Designing a nanobody against a Lokiarchaeota tetraphosphatase

A tyrosine in a loop just ahead of a helix is the landmark of this site on the asymmetrical bis(5'-nucleosyl)-tetraphosphatase from a Candidatus Lokiarchaeota archaeon. The site also takes in a leucine-bearing loop and a strand rich in aromatic residues.

Target sequence: MVLREEKSVAAVVYNKKQYLLLKYELGHWEFVKGHIEQGETERETVMRELKEETGITDASIIDGFKEKYDYFFASSGNKIHKYVTCYLIKANTKKVSLSYEHVDYNWLPFKPAKEQLTYKNAKNILTKAHNFRNLTSS

Starting nanobody: EVQLVESGGGQVETGGSLRLSCQASGSLDSFALMAWFRQRPGKEREFVATILIGNGATTYGSSVKGRFTISRDNAKSTVYLQMNSLKPEDTAVYYCYAPGEYSESWGQGTQVTVSS

Modelled complex:
């Protein structure tokens, strides 16, 4: 059995009091997320994925927030360890143009956004981002 | 490690029906969702259907929408795929899939063959 690694970045994107969630083709709700391409930094990747998945370019990464989680998945004879690094992004627009890879989106306040997210680790990341904003927003 | 065991595959004529089962070795409540994928001859694995365990919401691939129904029985730790109006294009190995927060699992697959 060969253990393989995958690295992705995710973006907790907010505009004012609302957070952006995407519905993926599998039917789950999660953040903007994508694989790091060769030669890219994590910050370059997250801004590229934001543009590709949502069309948003008028946005900035918020310094001081960087949260990680990981998980495994298996296929016959292979085990993959996936790492996700999460950034916080302020968007100055709510206009979204979805790529064909996503089937829906929603802008939601914290509590409804947490409820709509499918995975517990994503709910935990959202909570950390929300708390970070509250502690640093003055 | 959670094991997923598919059953219910077999040979059926065009227009027929089959019901696939996927039994998990642990409680379904430990999963956020369960799904079916299939691999047709010479093709890559493709999405068929998903059920979110918490609220029962379902999602279907465009080629099976209206013909296939995913459901679950939490007491039996089992997810089902009811396949109606089967076509030769539905011939494939069907896999059960269960992503988790800390690990993901695939079943070994069950063959479905739809004859003309």
């Amino acid at each position: 059995m060969v253990l393989r690694e995958e690295k992705s970045v995710a973006a907790v994107v907010y505009n004012k009091k609302q957070y952006l969630l995407l519905k993926y083709e599998l039917g789950h709700w999660e953040f903007v997320k994508g694989h790091i391409e060769q030669g890219e930094t994590e910050r370059e990747t997250v801004m590229r994925e934001l543009k590709e998945e949502t069309g948003i370019t008028d946005a900035s990464i918020i310094d001081g927030f960087k949260e990680k989680y990981d998980y495994f998945f298996a296929s016959s004879g292979n085990k993959i360890h996936k790492y996700v690094t999460c950034y916080l992004i302020k968007a100055n627009t709510k206009k979204v143009s979805l790529s064909y890879e996503h089937v829906d989106y929603n802008w939601l306040p914290f509590k409804p956004a947490k409820e709509q997210l499918t995975y517990k680790n994503a709910k935990n990341i959202l909570t950390k981002a929300h708390n970070f904003r509250n502690l640093t927003s003055s | 490690e959670v094991q997923l065991v598919e059953s219910g595959g077999g040979q059926v004529e065009t227009g027929g029906s089959l019901r696939l089962s996927c039994q998990a070795s642990g409680s379904l409540d430990s999963f956020a969702l369960m799904a079916w994928f299939r691999q047709r001859p010479g093709k890559e694995r493709e999405f068929v259907a998903t059920i979110l365990i918490g609220n029962g919401a379902t999602t279907y691939g465009s080629s099976v929408k209206g013909r296939f129904t995913i459901s679950r029985d939490n007491a039996k730790s089992t997810v089902y795929l009811q396949m109606n109006s089967l076509k030769p294009e539905d011939t494939a190995v069907y896999y059960c899939y269960a992503p988790g927060e800390y690990s993901e699992s695939w079943g070994q697959g069950t063959q479905v063959t739809v004859s003309s």

All structures and binding outcomes described here came from computation, and none was measured. Numbering runs sequentially along each chain and follows no antibody scheme. Each candidate carried one or more swaps in the binder and was compared with the baseline, the best design up to that point. The first baseline was the starting nanobody, which could not be placed confidently on the target.

The first candidate, Ser103→Met in CDR3, ranked about the same as the start. A small polar side chain became a longer, greasy one, but neither version had a reliable pose from which to read contacts. The swap was not kept.

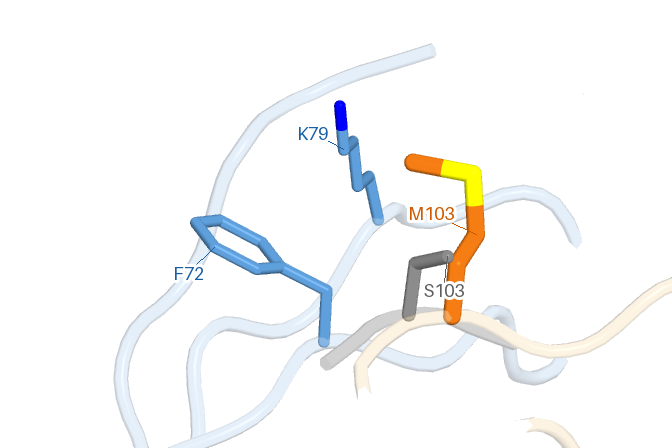
Ser103→Met is shown near the target's Phe72 and Lys79, with the old side chain in gray, the new one in orange and target residues in blue. In every panel, a dashed line is a polar contact in that particular model; only those that persist from model to model count as bonds in the text.

Ala32→Met/Leu33→Gly/Tyr97→Val ranked worse. It moved bulk around in CDR1 and removed an aromatic ring at the base of CDR3. The pose remained uncertain, so no contact could explain the decline, and the start stayed as the baseline.

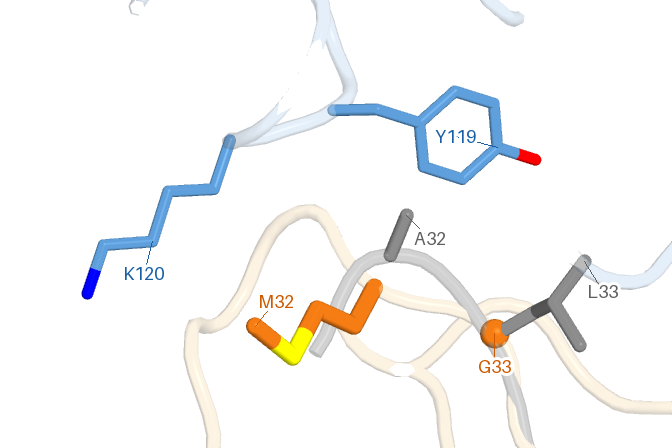
Ala32→Met and Leu33→Gly are shown with the target's Tyr119 and Lys120, the old binder overlaid on the new pose.

Thr50→Trp/Tyr97→Asp/Glu104→Ile was predicted to diminish binding. It put a large ring into CDR2 and relocated a negative charge within CDR3, again without a dependable pose. The three swaps were dropped, with none individually to blame.

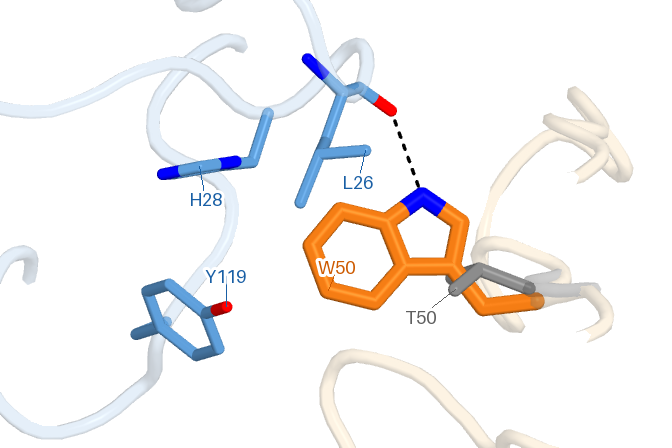
Thr50→Trp is shown with the target's Leu26, His28 and Tyr119, the old binder overlaid on the new pose.

Phe31→Leu/Pro99→Glu/Gly100→Ala ranked better and became the baseline. A confident pose now appeared, in which the binder's Glu99, in CDR3, lay against the target's Tyr119 and hydrogen-bonded to it. Leu31 in CDR1 and Ala100 in CDR3 made no consistent contact. Glutamate can accept a hydrogen bond where a proline side chain cannot, and it also frees the backbone. That made Glu99 a plausible contributor, although the gain belonged to the three swaps together.

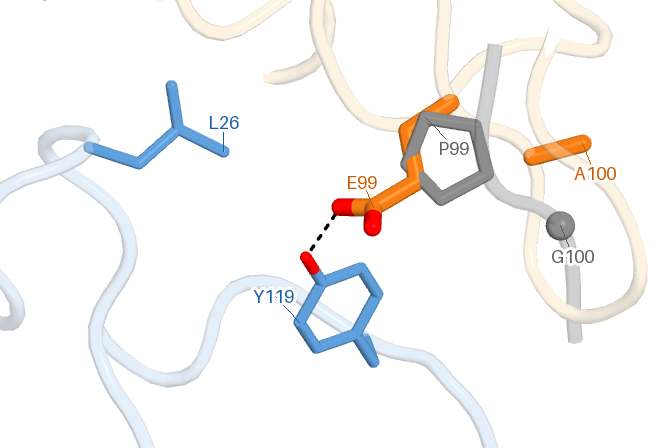
Pro99→Glu and Gly100→Ala are shown with the target's Leu26 and Tyr119.

Ser103→Met, tried on this new baseline, was predicted to boost binding greatly and was carried forward. Ser103 had only grazed the target's Phe72, whereas Met103 rested on the target's Ala74. The binder's Tyr102 and Glu104 both gained backbone-to-backbone hydrogen bonds with Ala74, and Glu104 settled against the target's Phe73. In exchange, the binder's Glu99 and Glu101 stopped packing on the target's Tyr119 and Lys120, respectively. Methionine probably helped CDR3 lie along the target strand and pair with it. A swap that had made no difference earlier could evidently matter once the binder had a pose to refine.

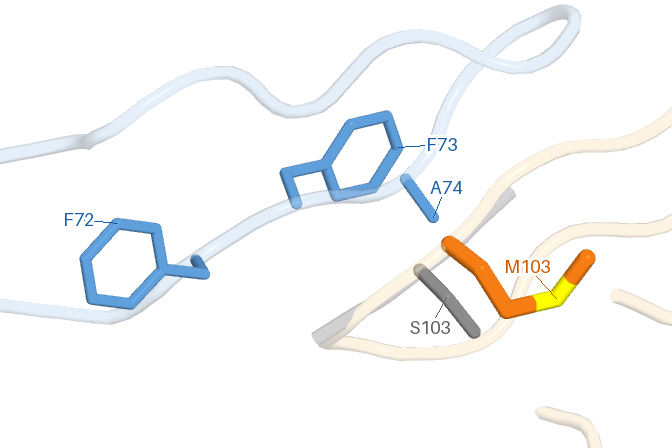
Ser103→Met is shown with the target's Phe72, Phe73 and Ala74.

With Tyr102→Val in CDR3, the design ranked far worse. Valine still touched the target's Tyr71, as tyrosine had, but the backbone bonds from binder positions 102 and 104 to the target's Ala74 disappeared, along with the Met103 contact. The binder's Glu101 also shifted its packing from the target's Asn121 to Lys120. Valine branches right beside the backbone, which may have disfavored the loop shape needed for pairing. Tyr102 stayed.

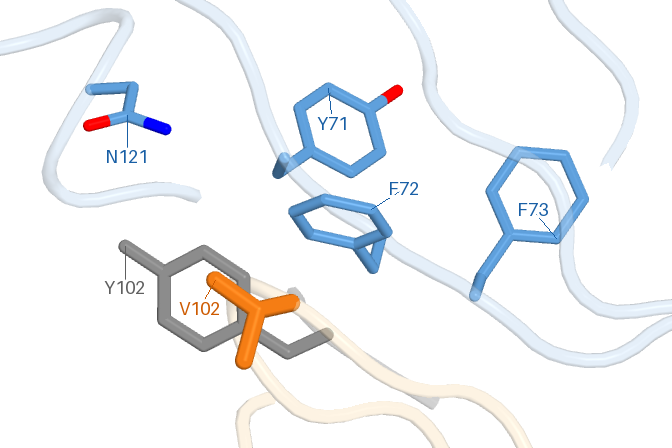
Tyr102→Val is shown with the target's Tyr71, Phe72, Phe73 and Asn121.

Leu33→Trp in CDR1 was predicted to diminish binding sharply. Leucine had sat against the target's Leu26. Tryptophan kept that contact, reached the target's Thr118 and Tyr119, and hydrogen-bonded to Tyr119. Meanwhile, the binder's Glu101 lost its packing on Tyr119 and its hydrogen bonds to the target's Asn121. The large ring seems to have crowded Glu101 out of position, so that its new contacts came at the expense of more valuable ones. Leu33 was retained.

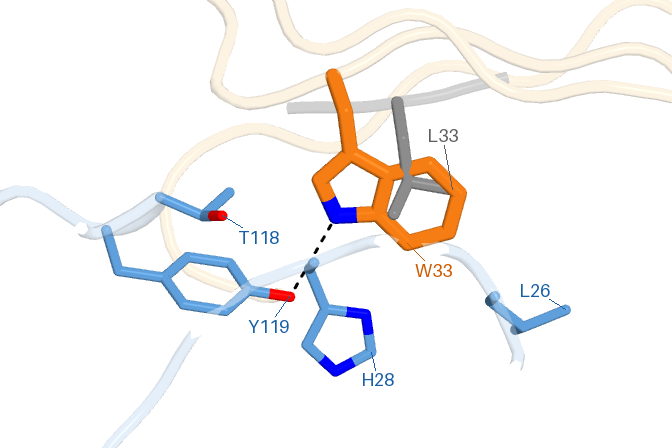
Leu33→Trp is shown with the target's Leu26, His28, Thr118 and Tyr119.

Glu101→Leu in CDR3 ranked far worse and was discarded. The glutamate had packed against the target's Tyr119 and Asn121, hydrogen-bonding to the backbone of Lys120 and to both the backbone and side chain of Asn121. With leucine, the pose itself became uncertain. Those last two target residues lie at the start of a helix, where exposed backbone NH groups and a partial positive charge typically welcome a carboxylate. A hydrocarbon side chain could offer them nothing comparable.

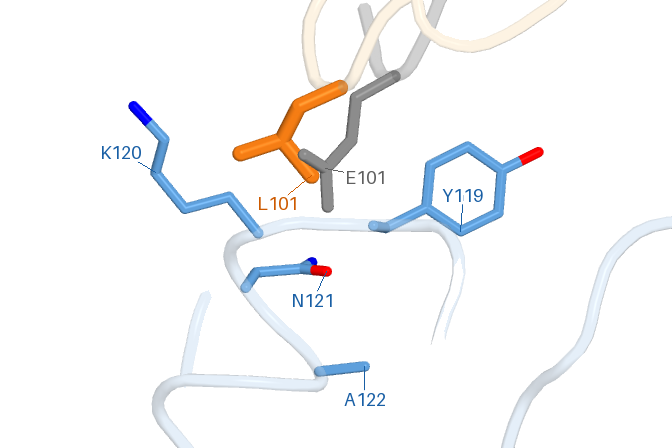
Glu101→Leu is shown with the target's Tyr119, Lys120, Asn121 and Ala122.

A large drop in predicted binding followed Glu101→Tyr. The ring leaned on the target's Lys120 but made none of glutamate's hydrogen bonds. Along the target strand, the binder's Tyr102 lost its backbone bond to Ala74, Met103 left Ala74, and Glu104 left Phe73. A bulky, neutral side chain apparently could not anchor the loop, even with a hydroxyl at its tip, and the baseline stood.

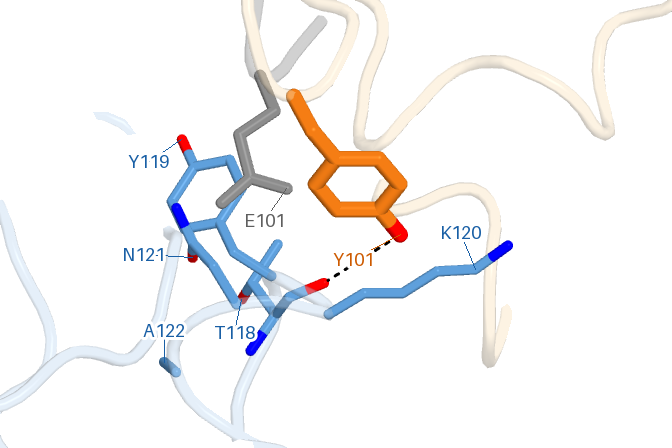
Glu101→Tyr is shown with the target's Thr118, Tyr119, Lys120, Asn121 and Ala122.

Leu33→Ala/Leu52→Pro/Tyr102→Asp ranked far worse, and the model no longer settled on a pose. In the baseline, Leu33 had contacted the target's Leu26, Leu52 in CDR2 had brushed the target's Gly27, His28 and Thr118, and Tyr102 had engaged the target's Tyr71 and Ala74. Lost hydrophobic surface, a constrained CDR2 or an extra charge beside the binder's Glu101 could each have contributed. None of the swaps was kept.

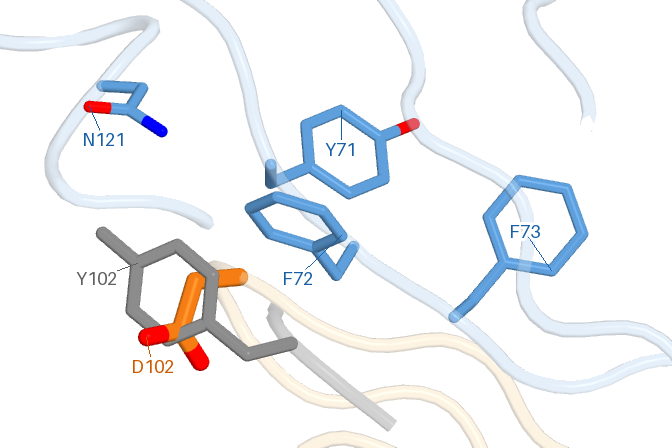
Tyr102→Asp is shown with the target's Tyr71, Phe72, Phe73 and Asn121.

Glu101→Gln was predicted to diminish binding substantially. Glutamine has nearly the shape of glutamate, and it packed on the target's Lys120 and kept a hydrogen bond to its backbone. However, the bonds to the target's Asn121 were gone, as were the binder's backbone pairing with the target's Ala74 and the Met103 contact there. Together with leucine and tyrosine, this suggested that the position needed the charged carboxylate, with both oxygens able to accept hydrogen bonds. Glu101 remained.

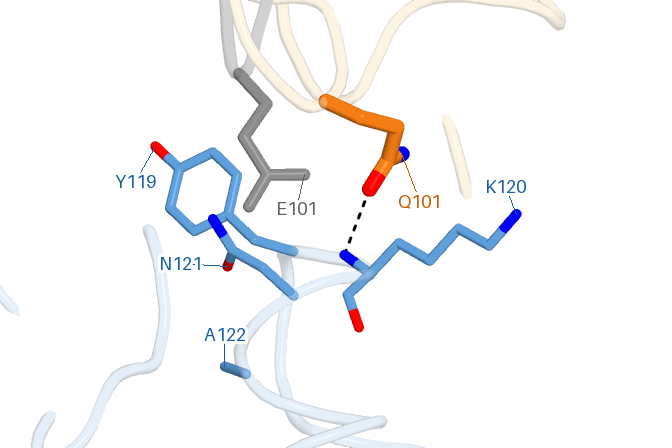
Glu101→Gln is shown with the target's Tyr119, Lys120, Asn121 and Ala122.

Leu52→Met/Thr59→Arg/Glu104→Arg left the ranking essentially unchanged. In CDR2, Met52 packed on the target's Gly27 and His28, which leucine had hardly reached. Thr59 had hydrogen-bonded to the target's Lys23, while Arg59 instead formed a salt bridge and a hydrogen bond with the target's Glu25. In CDR3, Arg104 preserved the contact with the target's Phe73 and the backbone bond to Ala74, but gave up glutamate's packing and hydrogen bond with Ser75. The binder's Tyr102 and Met103 also lost their hold on Ala74. Gains and losses may have cancelled, and the baseline was unchanged.

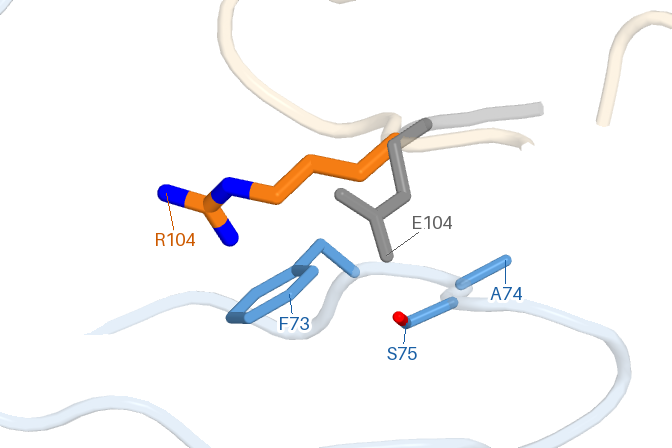
Glu104→Arg is shown with the target's Phe73, Ala74 and Ser75.

Thr50→Gly in CDR2 made no clear difference to predicted binding. Threonine had packed on the target's Leu26 and hydrogen-bonded to its backbone, and glycine did neither. Other binder residues picked up contacts on that stretch of the target: Phe47 with Glu25, Leu52 with Gly27, and Tyr97 with Leu26. They may have compensated for the missing side chain. With nothing gained overall, Thr50 stayed.

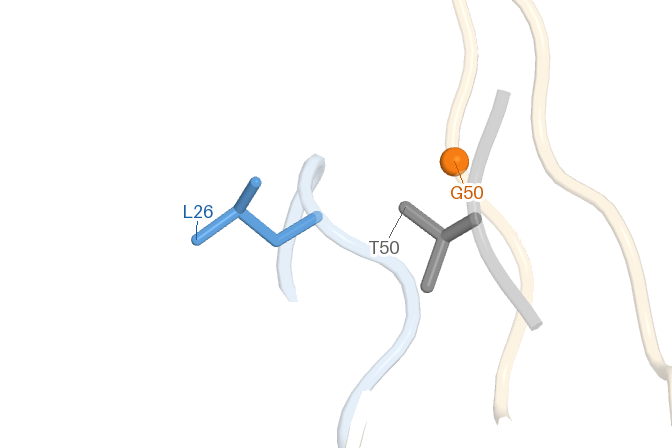
Thr50→Gly is shown with the target's Leu26.

Tyr102→Asn ranked level with the baseline and was not adopted. Asparagine gave up the packing on the target's Tyr71, and the binder's Glu101 lost its hydrogen bond to the backbone of the target's Lys120, but the backbone bond from position 102 to the target's Ala74 survived. Valine had done the reverse, keeping Tyr71 and losing Ala74. The comparison suggested that supporting the backbone pairing mattered more here than having an aromatic ring.

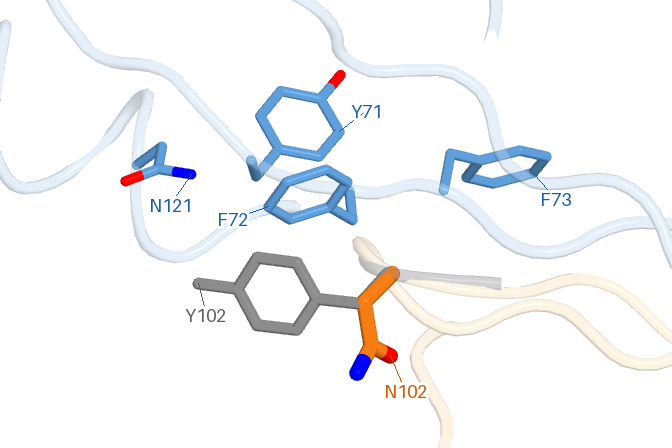
Tyr102→Asn is shown with the target's Tyr71, Phe72, Phe73 and Asn121.

Ala100→Gly, which restored the starting residue in CDR3, was predicted to boost binding and became the baseline. Alanine had only skimmed the target's Phe73, and glycine likewise made just glancing contact with Phe73 and Tyr119. Next door, however, the binder's Glu101 gained packing on the target's Lys120. Glycine's flexibility may have let the loop seat that glutamate more comfortably. The alanine had arrived as part of a beneficial group of swaps, yet in this setting the design fared better without it.

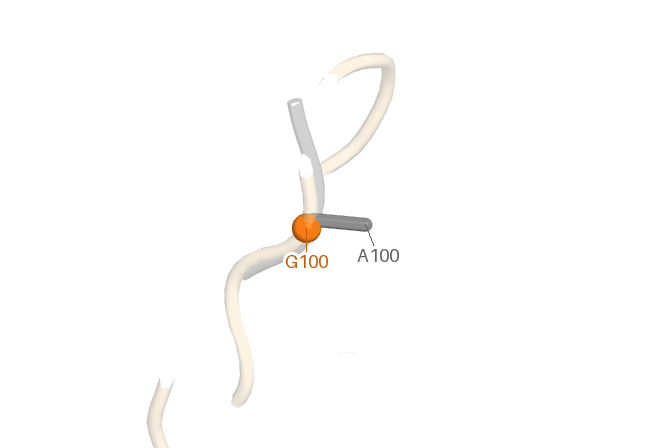
Ala100→Gly is shown alone, since no target residue was close enough to be drawn.

That candidate was the best overall. It differed from the start by Phe31→Leu/Pro99→Glu/Ser103→Met, ranked far better, and had a confidently predicted interface.

Final nanobody: EVQLVESGGGQVETGGSLRLSCQASGSLDSLALMAWFRQRPGKEREFVATILIGNGATTYGSSVKGRFTISRDNAKSTVYLQMNSLKPEDTAVYYCYAEGEYMESWGQGTQVTVSS

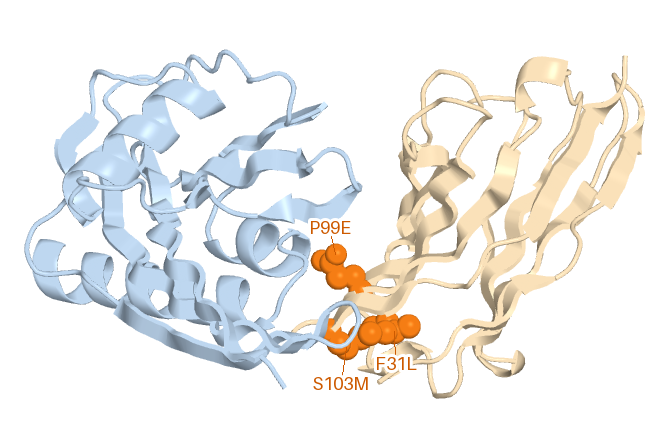
The whole final complex is shown with the target in pale blue, the binder in pale orange and the side chains that differ from the start as orange spheres.

Above all, the predictions favored a glutamate at binder position 101, hydrogen-bonded to the start of the target helix at Lys120 and Asn121. Glycine was preferred to alanine just before it. The binder's Glu99 and Ala32 met the target's Tyr119, although neither was tested alone.

They also favored a CDR3 that paired its backbone with the target's Ala74 through positions 102 and 104. Tyrosine or asparagine served at 102, and Glu104 added contacts with the target's Phe73 and Ser75. Methionine was strongly preferred to serine at 103 once a pose existed. It showed no steady contact of its own in the final model, so it may have acted through loop shape.

Around the target's Leu26, the favored design placed Leu33, Thr50 and the framework residues Phe37 and Phe47, with Thr59 reaching the target's Lys23 and Gly27. The CDR2 positions appeared more forgiving than the center of CDR3. The predictions argued against a neutral residue at binder position 101, valine at 102 and tryptophan at 33, and more generally against adding contacts that cost Glu101 its hydrogen bonds to the target's Asn121.